# Side-chain recognition between a nanobody and a cyclic nucleotide-binding domain protein

The target is a cyclic nucleotide-binding domain-containing protein from Pseudonocardiales.

Target sequence: MSSPPAPGLYCVFRRREVVIPAGDQLPYVDEDWADALVVVASGEVDLCCSRGGSRRFGPGSLLFFVGLGLVALRNPGLGPTVLVAHSRS

Starting nanobody, numbered sequentially along the chain: EVQLQESGGGLVQAGGSLRLSCAASGRTDILDFMGWFRQAPGKEREFVAEIEISDGSTYYADSVKGRFTISRDNAKNTVYLQMNSLKPEDTAVYYCAAVDRYNPRLKYWGQGTQVTVSS

Modelled complex:
């Protein structure tokens, strides 16, 4: 990199991977996913709602979880599910 | 209550191809995913590929992407694993597996079929 970047012009995001093993689920809390854009990187994930029901998303899905009334993230498949979260904090 | 029977294994030279089949019988209406695992001697069983029964979505382990293809016939009770560009590292017993729609922790397993890739 041959020149320094200008102050205040950067977008800063934090990236993390969350792996849900086959047949498993994660309990959901808004704090873990606050301000996060979530990509399903591989596998499938069911978004399980407190009022019942679920909706399934596959690789390439772009999701925001906060405020949907979720109680769990479930892997319905045989392989691992990998979620990648991008957040400002 | 679900039975899975693999077939199609055998001996093949490196660079060759094989197609495995897995026929499901019994209560097949409860199946959500079907797929393949493999286990080489002295190693743990590893995931290879899966297909979602309802919509045909597929997923592969990184080690087989681009070489293996999972598919399902129109009868929806048989899945196939087309294995191309085989390597000696692919030598293993291949197991068909299926997942119960109502309890994803419950898996059904076949007895396995041997695939041997000679150099």
């Amino acid at each position: 990199m041959s020149s320094p970047p200008a102050p205040g012009l950067y977008c800063v995001f934090r990236r993390r991977e969350v792996v849900i093993p086959a047949g498993d689920q994660l309990p959901y809390v808004d704090e873990d996913w606050a301000d996060a854009l979530v990509v399903v990187a591989s596998g499938e994930v069911d978004l399980c709602c407190s009022r019942g029901g679920s909706r399934r998303f596959g690789p390439g899905s772009l999701l925001f979880f906060v405020g949907l009334g979720l109680v769990a993230l479930r892997n319905p498949g045989l392989g691992p599910t990998v979620l990648v979260a991008h957040s400002r904090s | 209550e679900v039975q899975l029977q693999e077939s199609g294994g055998g001996l093949v030279q490196a660079g060759g191809s094989l197609r495995l089949s897995c026929a499901a019988s019994g209560r097949t209406d409860i199946l959500d995913f079907m797929g393949w695992f493999r286990q080489a001697p002295g190693k743990e069983r590893e995931f290879v590929a899966e297909i979602e029964i309802s919509d045909g979505s597929t997923y592969y382990a990184d080690s087989v992407k681009g070489r293996f293809t999972i598919s399902r016939d129109n009868a929806k009770n048989t899945v196939y694993l087309q294995m191309n560009s085989l390597k000696p590292e692919d030598t293993a017993v291949y197991y068909c597996a299926a997942v119960d729609r109502y309890n994803p922790r419950l898996k059904y397993w076949g007895q396995g079929t041997q695939v041997t890739v000679s150099s």

All structures and binding effects described here are computed rather than measured.

## 1. Glu52 to Asn and Arg105 to Lys

The binder's Glu52, in CDR2, forms a salt bridge with target Arg56 but lies near the like-charged target Glu44. Arg105, in CDR3, pairs with target Asp24. With both mutations, predicted binding is improved, and this mutant becomes the incumbent, the best design so far.

Asn52 hydrogen-bonds to Glu44, while Lys105 only grazes target Gly23 and Asp24. Relief of charge repulsion may outweigh the lost salt bridges, although the two mutations cannot be judged separately.

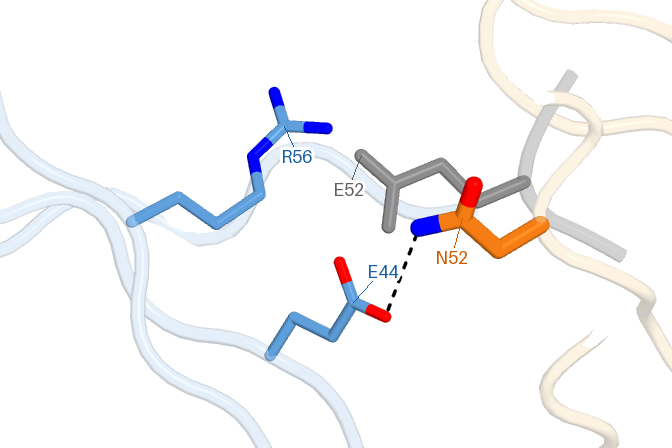
Glu52 to Asn beside target Glu44 and Arg56, with the old side chain gray, the new one orange and target residues blue. The close-ups each come from a single predicted structure, whose polar contacts are dashed; only those that persist from model to model count as bonds in the text.

## 2. Pro104 to Tyr

Pro104, in CDR3, makes only glancing contact with target Gly23, Arg74, Asn75 and Pro76. The modelled interface improves, and Tyr104 is carried forward.

The tyrosine lies against target Gly23, Asp24 and Arg74 and hydrogen-bonds to Gln25. It probably fills space that proline cannot reach.

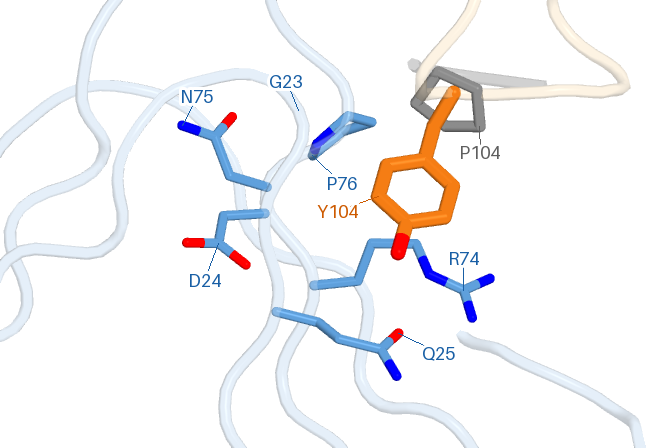
Pro104 to Tyr among target Gly23, Asp24, Gln25 and Arg74.

## 3. Asp32 to Tyr and Tyr104 to Leu

Asp32, in CDR1, forms a salt bridge with target Arg56, and Tyr104 holds the contacts just described. This mutant is predicted to bind far worse and is discarded.

No reliable binding arrangement emerges. Losing either the charge pair or the aromatic contact could be responsible.

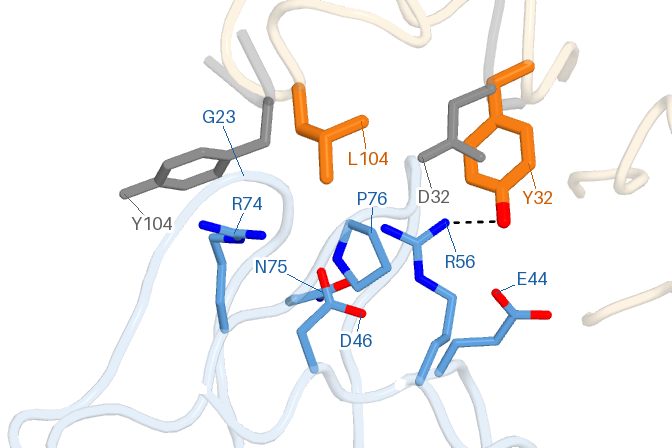
Asp32 to Tyr and Tyr104 to Leu, with target residues including Gly23, Arg56 and Arg74.

## 4. Asp32 to Glu

This mutation lengthens the binder's acidic partner for target Arg56 by one methylene group. Predicted binding is reduced, so Asp32 stays.

Glu32 still makes the salt bridge, and the contacts do not explain the decline. The longer chain may cost more to immobilize.

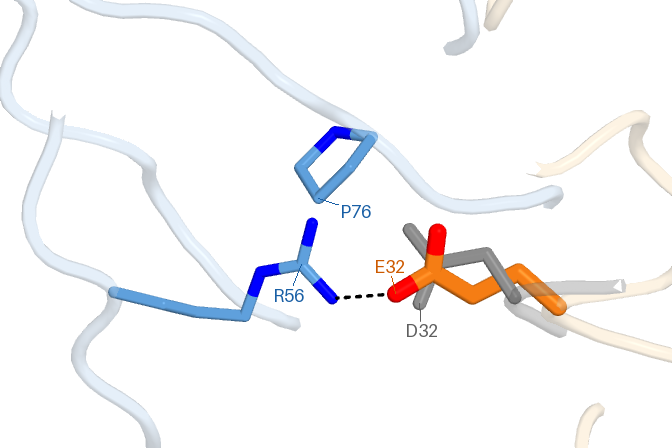
Asp32 to Glu near target Arg56 and Pro76.

## 5. Tyr59 to Asn and Val99 to Ile

Tyr59, in CDR2, rests on target Gly43, Glu44 and Pro59 and hydrogen-bonds to Glu44. Val99, in CDR3, touches target Leu78. Predicted binding is essentially unchanged, and neither mutation is kept.

Asn59 retains Gly43 and bonds to the backbone of target Pro80, while Ile99 adds target Gly77. Binder Ser57 now bonds to Glu44, but Tyr104 loses its packing on target Asp24 and its bond to Gln25. Gains and losses appear to cancel.

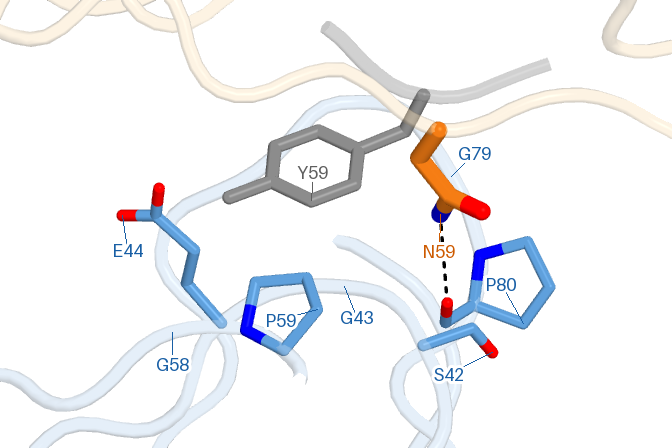
Tyr59 to Asn beside target Gly43, Glu44, Pro59 and Pro80.

## 6. Ala97 to Ile and Tyr104 to Ser

Ala97, at the base of CDR3, touches target Leu78, while Tyr104 covers target Gly23, Asp24 and Arg74. The modelled interface deteriorates sharply, and the incumbent stands.

The complex cannot be modelled with confidence. Both mutants that remove Tyr104 fare badly, which suggests that it matters. Each carries a second mutation, however, and here isoleucine could be crowding Leu78.

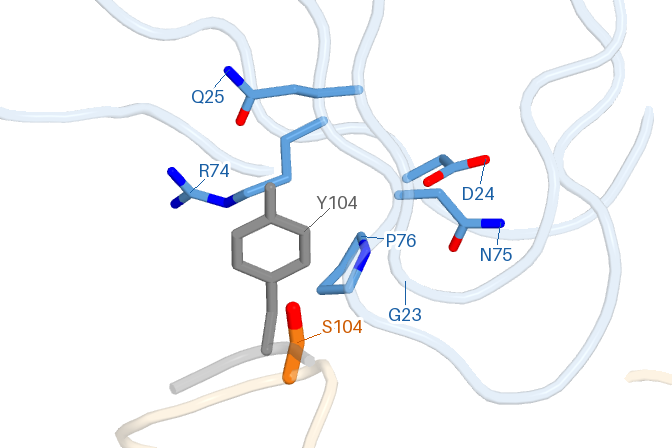
Tyr104 to Ser near target Gly23, Asp24, Gln25 and Arg74.

## 7. Phe33 to Glu

Phe33, in CDR1, lies across target Glu44, Pro76, Gly77 and Leu78. Predicted binding is greatly reduced, and the mutant is dropped.

Its position on the target is uncertain. A carboxylate is presumably a poor substitute for a ring on a largely nonpolar patch bordered by an acid.

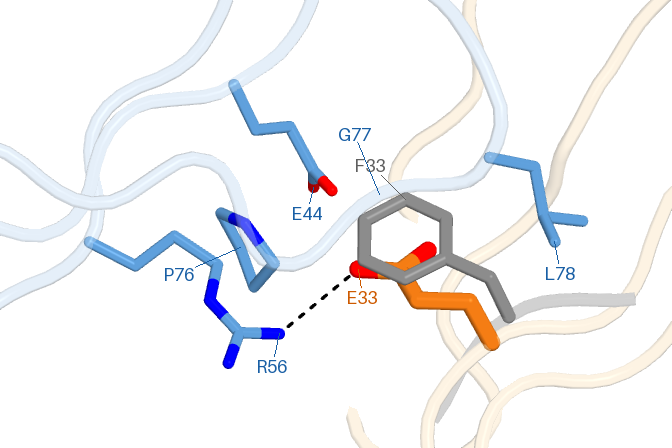
Phe33 to Glu beside target Glu44, Pro76, Gly77 and Leu78.

## 8. Phe33 to Asp

A shorter acid replaces the same ring over target Glu44 and Pro76 to Leu78. The mutant is predicted to bind worse, and Phe33 remains.

Asp33 gives up the ring's packing and sits near Glu44, as binder Glu50 now does, although binder Asp55 no longer lies close. A new salt bridge from Asp33 to target Arg56 may explain why the loss is milder than with glutamate.

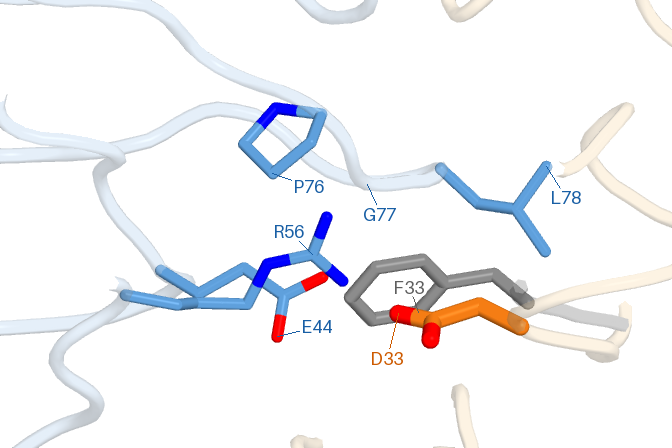
Phe33 to Asp with target Glu44, Arg56 and Leu78.

## 9. Ser57 to Arg

Ser57, in CDR2, scarcely reaches target Glu44. With arginine the modelled interface improves, giving a new incumbent.

Arg57 hydrogen-bonds to the backbone of target Pro59 and forms no salt bridge with Glu44. The benefit probably comes from a donor long enough to reach the main chain.

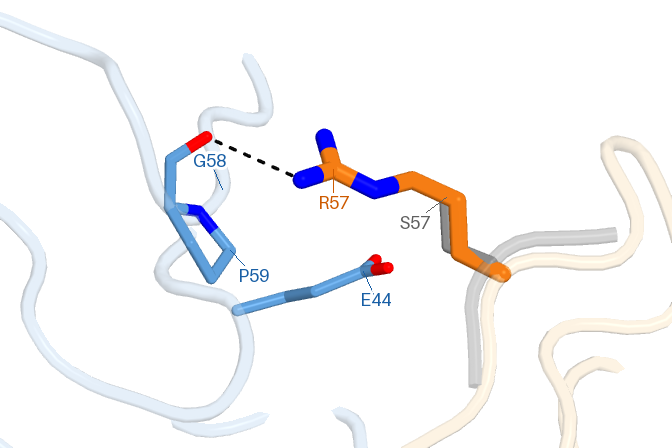
Ser57 to Arg near target Glu44, Gly58 and Pro59.

## 10. Asp100 to Ser and Lys107 to Phe

In CDR3, Asp100 has no persistent contact with the target, and Lys107 leans on target Leu78. Predicted binding is improved, and both mutations are retained.

Phe107 spans target Ala22, Gly23 and Leu78, while Ser100 still lacks a stable partner. Target Gly77 now meets binder Val99 instead of Glu50. Broader nonpolar contact is a plausible cause, but removing the charge at position 100 may also contribute.

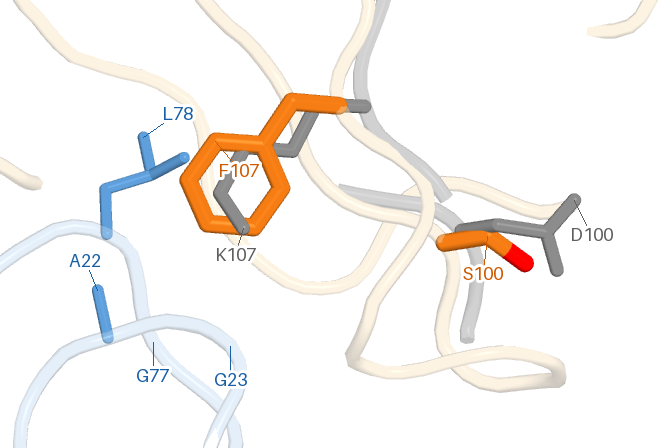
Lys107 to Phe and Asp100 to Ser, with target Ala22, Gly23, Gly77 and Leu78.

## 11. Tyr59 to Arg

Tyr59 covers target Gly43, Glu44 and Pro59, with a hydrogen bond to Glu44. The mutant is predicted to bind much worse and is set aside.

Arg59 bonds to target Ser42 and the backbones of Gly79 and Pro80. Meanwhile binder Phe47 leaves Pro80, and binder Glu50 and Arg57 lose backbone bonds to target Gly79 and Pro59. Since the Asn59 mutant was tolerated, disturbance of these neighbours seems likelier to be the cause than loss of the ring alone.

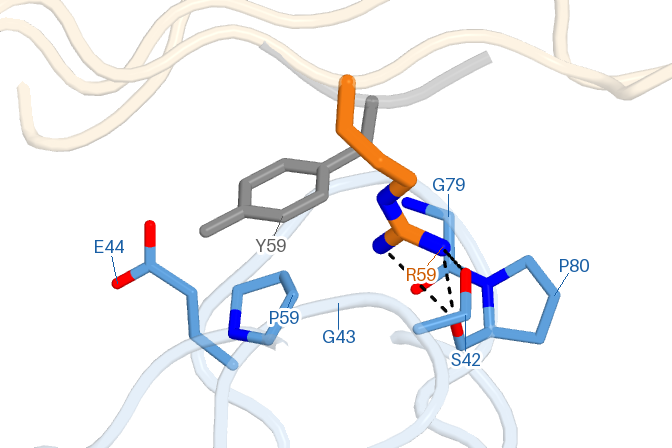
Tyr59 to Arg among target Ser42, Glu44, Gly79 and Pro80.

## 12. Phe33 to Tyr

This mutation adds a hydroxyl to the ring that covers target Glu44, Pro76, Gly77 and Leu78. The modelled interface deteriorates, so phenylalanine is kept.

Tyr33 preserves that packing and adds a hydrogen bond to Glu44, leaving the decline unexplained by contacts. The bond may not repay the cost of stripping water from the hydroxyl.

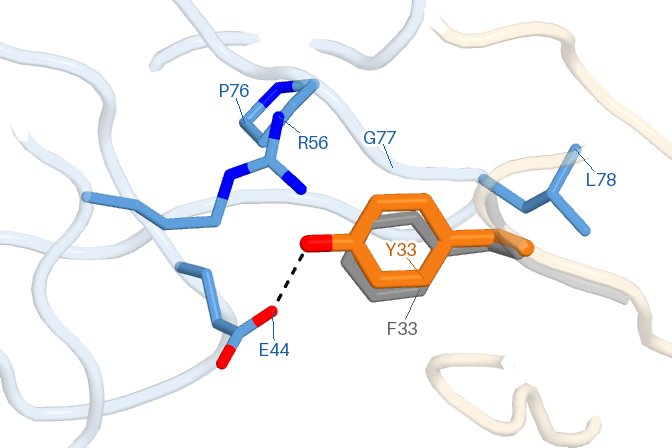
Phe33 to Tyr over target Glu44, Pro76, Gly77 and Leu78.

## 13. Arg57 to Ile and Ala98 to Ser

Arg57 bonds to the backbone of target Pro59, and Ala98, in CDR3, brushes target Leu78. Predicted binding is reduced, and neither mutation survives.

Ile57 makes no lasting contact, while Ser98 remains marginal. The missing backbone bond is the likelier cause, in keeping with the earlier gain from arginine alone.

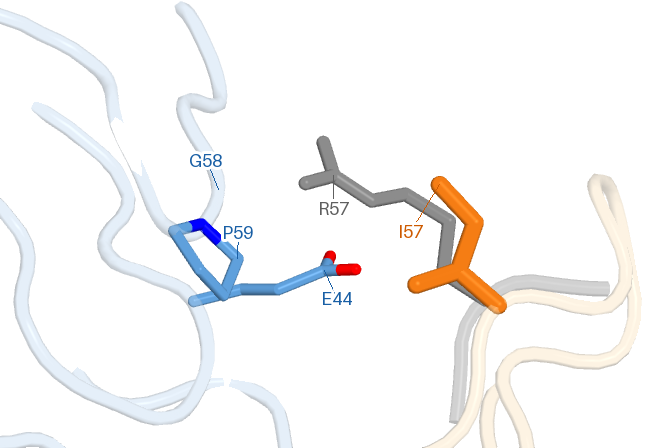
Arg57 to Ile near target Glu44, Gly58 and Pro59.

## 14. Asn52 to Arg

Asn52 donates a hydrogen bond to target Glu44. With arginine the nanobody is predicted to bind worse, and the incumbent holds.

Arg52 forms a salt bridge with Glu44 but approaches the positive target Arg56, and binder Arg57 loses its backbone bond. This mirrors the original Glu52: between opposite target charges, either sign seems to bring repulsion along with attraction.

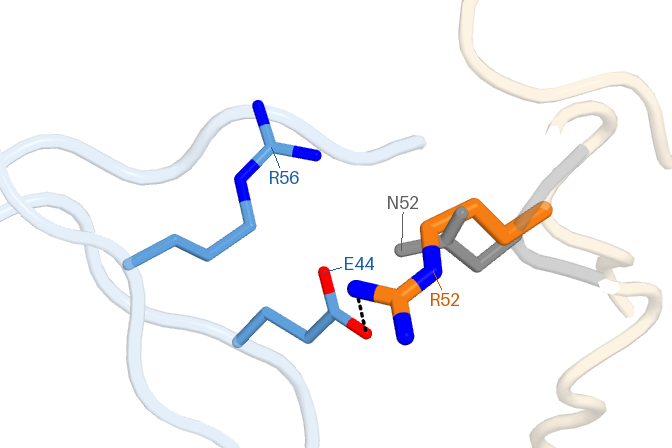
Asn52 to Arg beside target Glu44 and Arg56.

## 15. Phe33 to Ile

A branched aliphatic chain replaces the ring on target Glu44 and Pro76 to Leu78. Predicted binding is greatly reduced, and Phe33 stays.

Ile33 still touches Pro76, Gly77 and Leu78 but misses Glu44. Binder Tyr59 trades its Glu44 bond for one to target Ser42, Phe47 loses target Pro80, and Arg57 loses its backbone bond. Hydrophobicity alone appears insufficient, and the flat ring may help seat the surrounding residues.

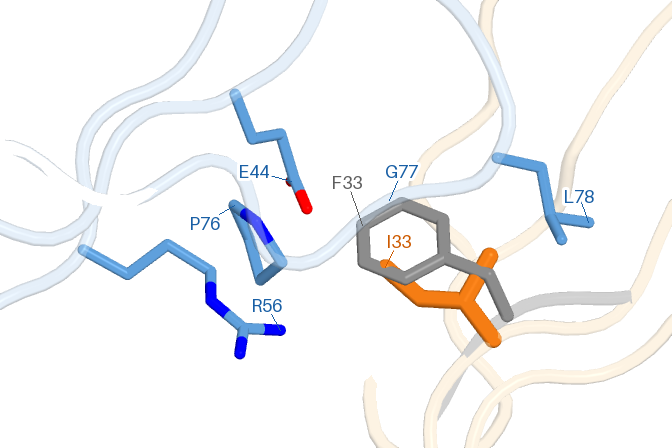
Phe33 to Ile with target Glu44, Pro76, Gly77 and Leu78.

## 16. Phe107 to Pro

Phe107 rests on target Ala22, Gly23 and Leu78. The modelled interface deteriorates, and the mutation is rejected.

Pro107 reaches only Leu78, as lysine did. Binder Val99 loses target Gly77, and Tyr104 exchanges packing on target Gln25 for Pro76. Reduced coverage probably matters, and proline may also constrain the backbone.

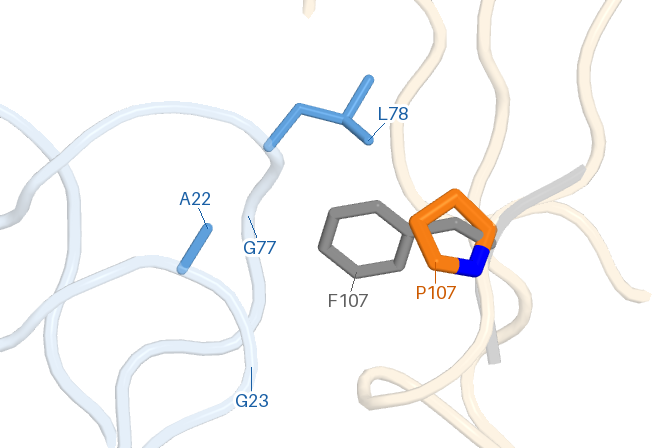
Phe107 to Pro near target Ala22, Gly23 and Leu78.

## 17. Asn52 to Gln and Phe107 to Tyr

Asn52 bonds to target Glu44, while Phe107 covers target Ala22, Gly23 and Leu78. This mutant is predicted to bind worse, leaving the incumbent in place.

Gln52 bonds to both Glu44 and target Arg56, and binder Arg57 gains a salt bridge with Glu44. Tyr107 bonds to the backbones of target Gly23 and Gly77 but packs only against Leu78, and Tyr104 loses its bond to target Gln25. The added polar contacts apparently fail to offset these losses, though neither mutation can be singled out.

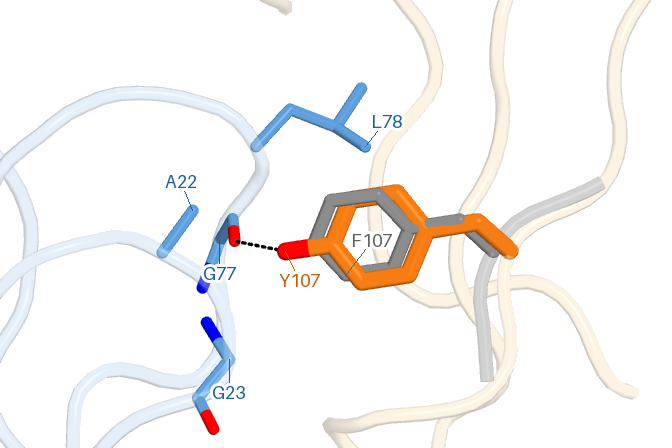
Phe107 to Tyr beside target Ala22, Gly23, Gly77 and Leu78.

## The resulting design

The best design is mutant 10, which combines Asn52, Arg57, Ser100, Tyr104, Lys105 and Phe107. It is predicted to bind far better than the starting nanobody, with a confidently modelled interface.

Its sequence: EVQLQESGGGLVQAGGSLRLSCAASGRTDILDFMGWFRQAPGKEREFVAEINISDGRTYYADSVKGRFTISRDNAKNTVYLQMNSLKPEDTAVYYCAAVSRYNYKLFYWGQGTQVTVSS

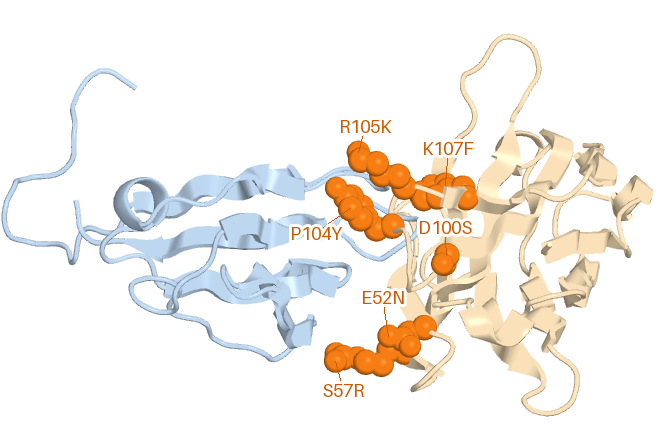
The final complex, with the target pale blue, the binder pale orange and side chains that differ from the start as orange spheres.

## What the target asks of a binder

The predictions favor a largely nonpolar enclosure for target Leu78, built from binder Phe33, Phe37, Phe47, Ala97, Val99 and Phe107, with Glu50 bonding to the backbone of target Leu78 and Gly79. Phenylalanine outperforms every alternative tried at position 33. A broad nonpolar ring also seems to suit position 107, and tyrosine at 104 extends the interface to target Gly23 through Gln25 and Arg74.

Around target Glu44 and Arg56, the predictions favor a short acid at binder position 32, a small neutral amide at 52 and a long hydrogen-bond donor at 57 to reach the backbone of target Pro59. Tyrosine serves at binder position 59, although asparagine is tolerated alongside Ile99.

They disfavor acids or isoleucine at 33, arginine at 59, proline at 107 and probably either charge at 52. An extra hydrogen bond or salt bridge is no assurance of better predicted binding, especially when it displaces packing or a neighbour's contacts.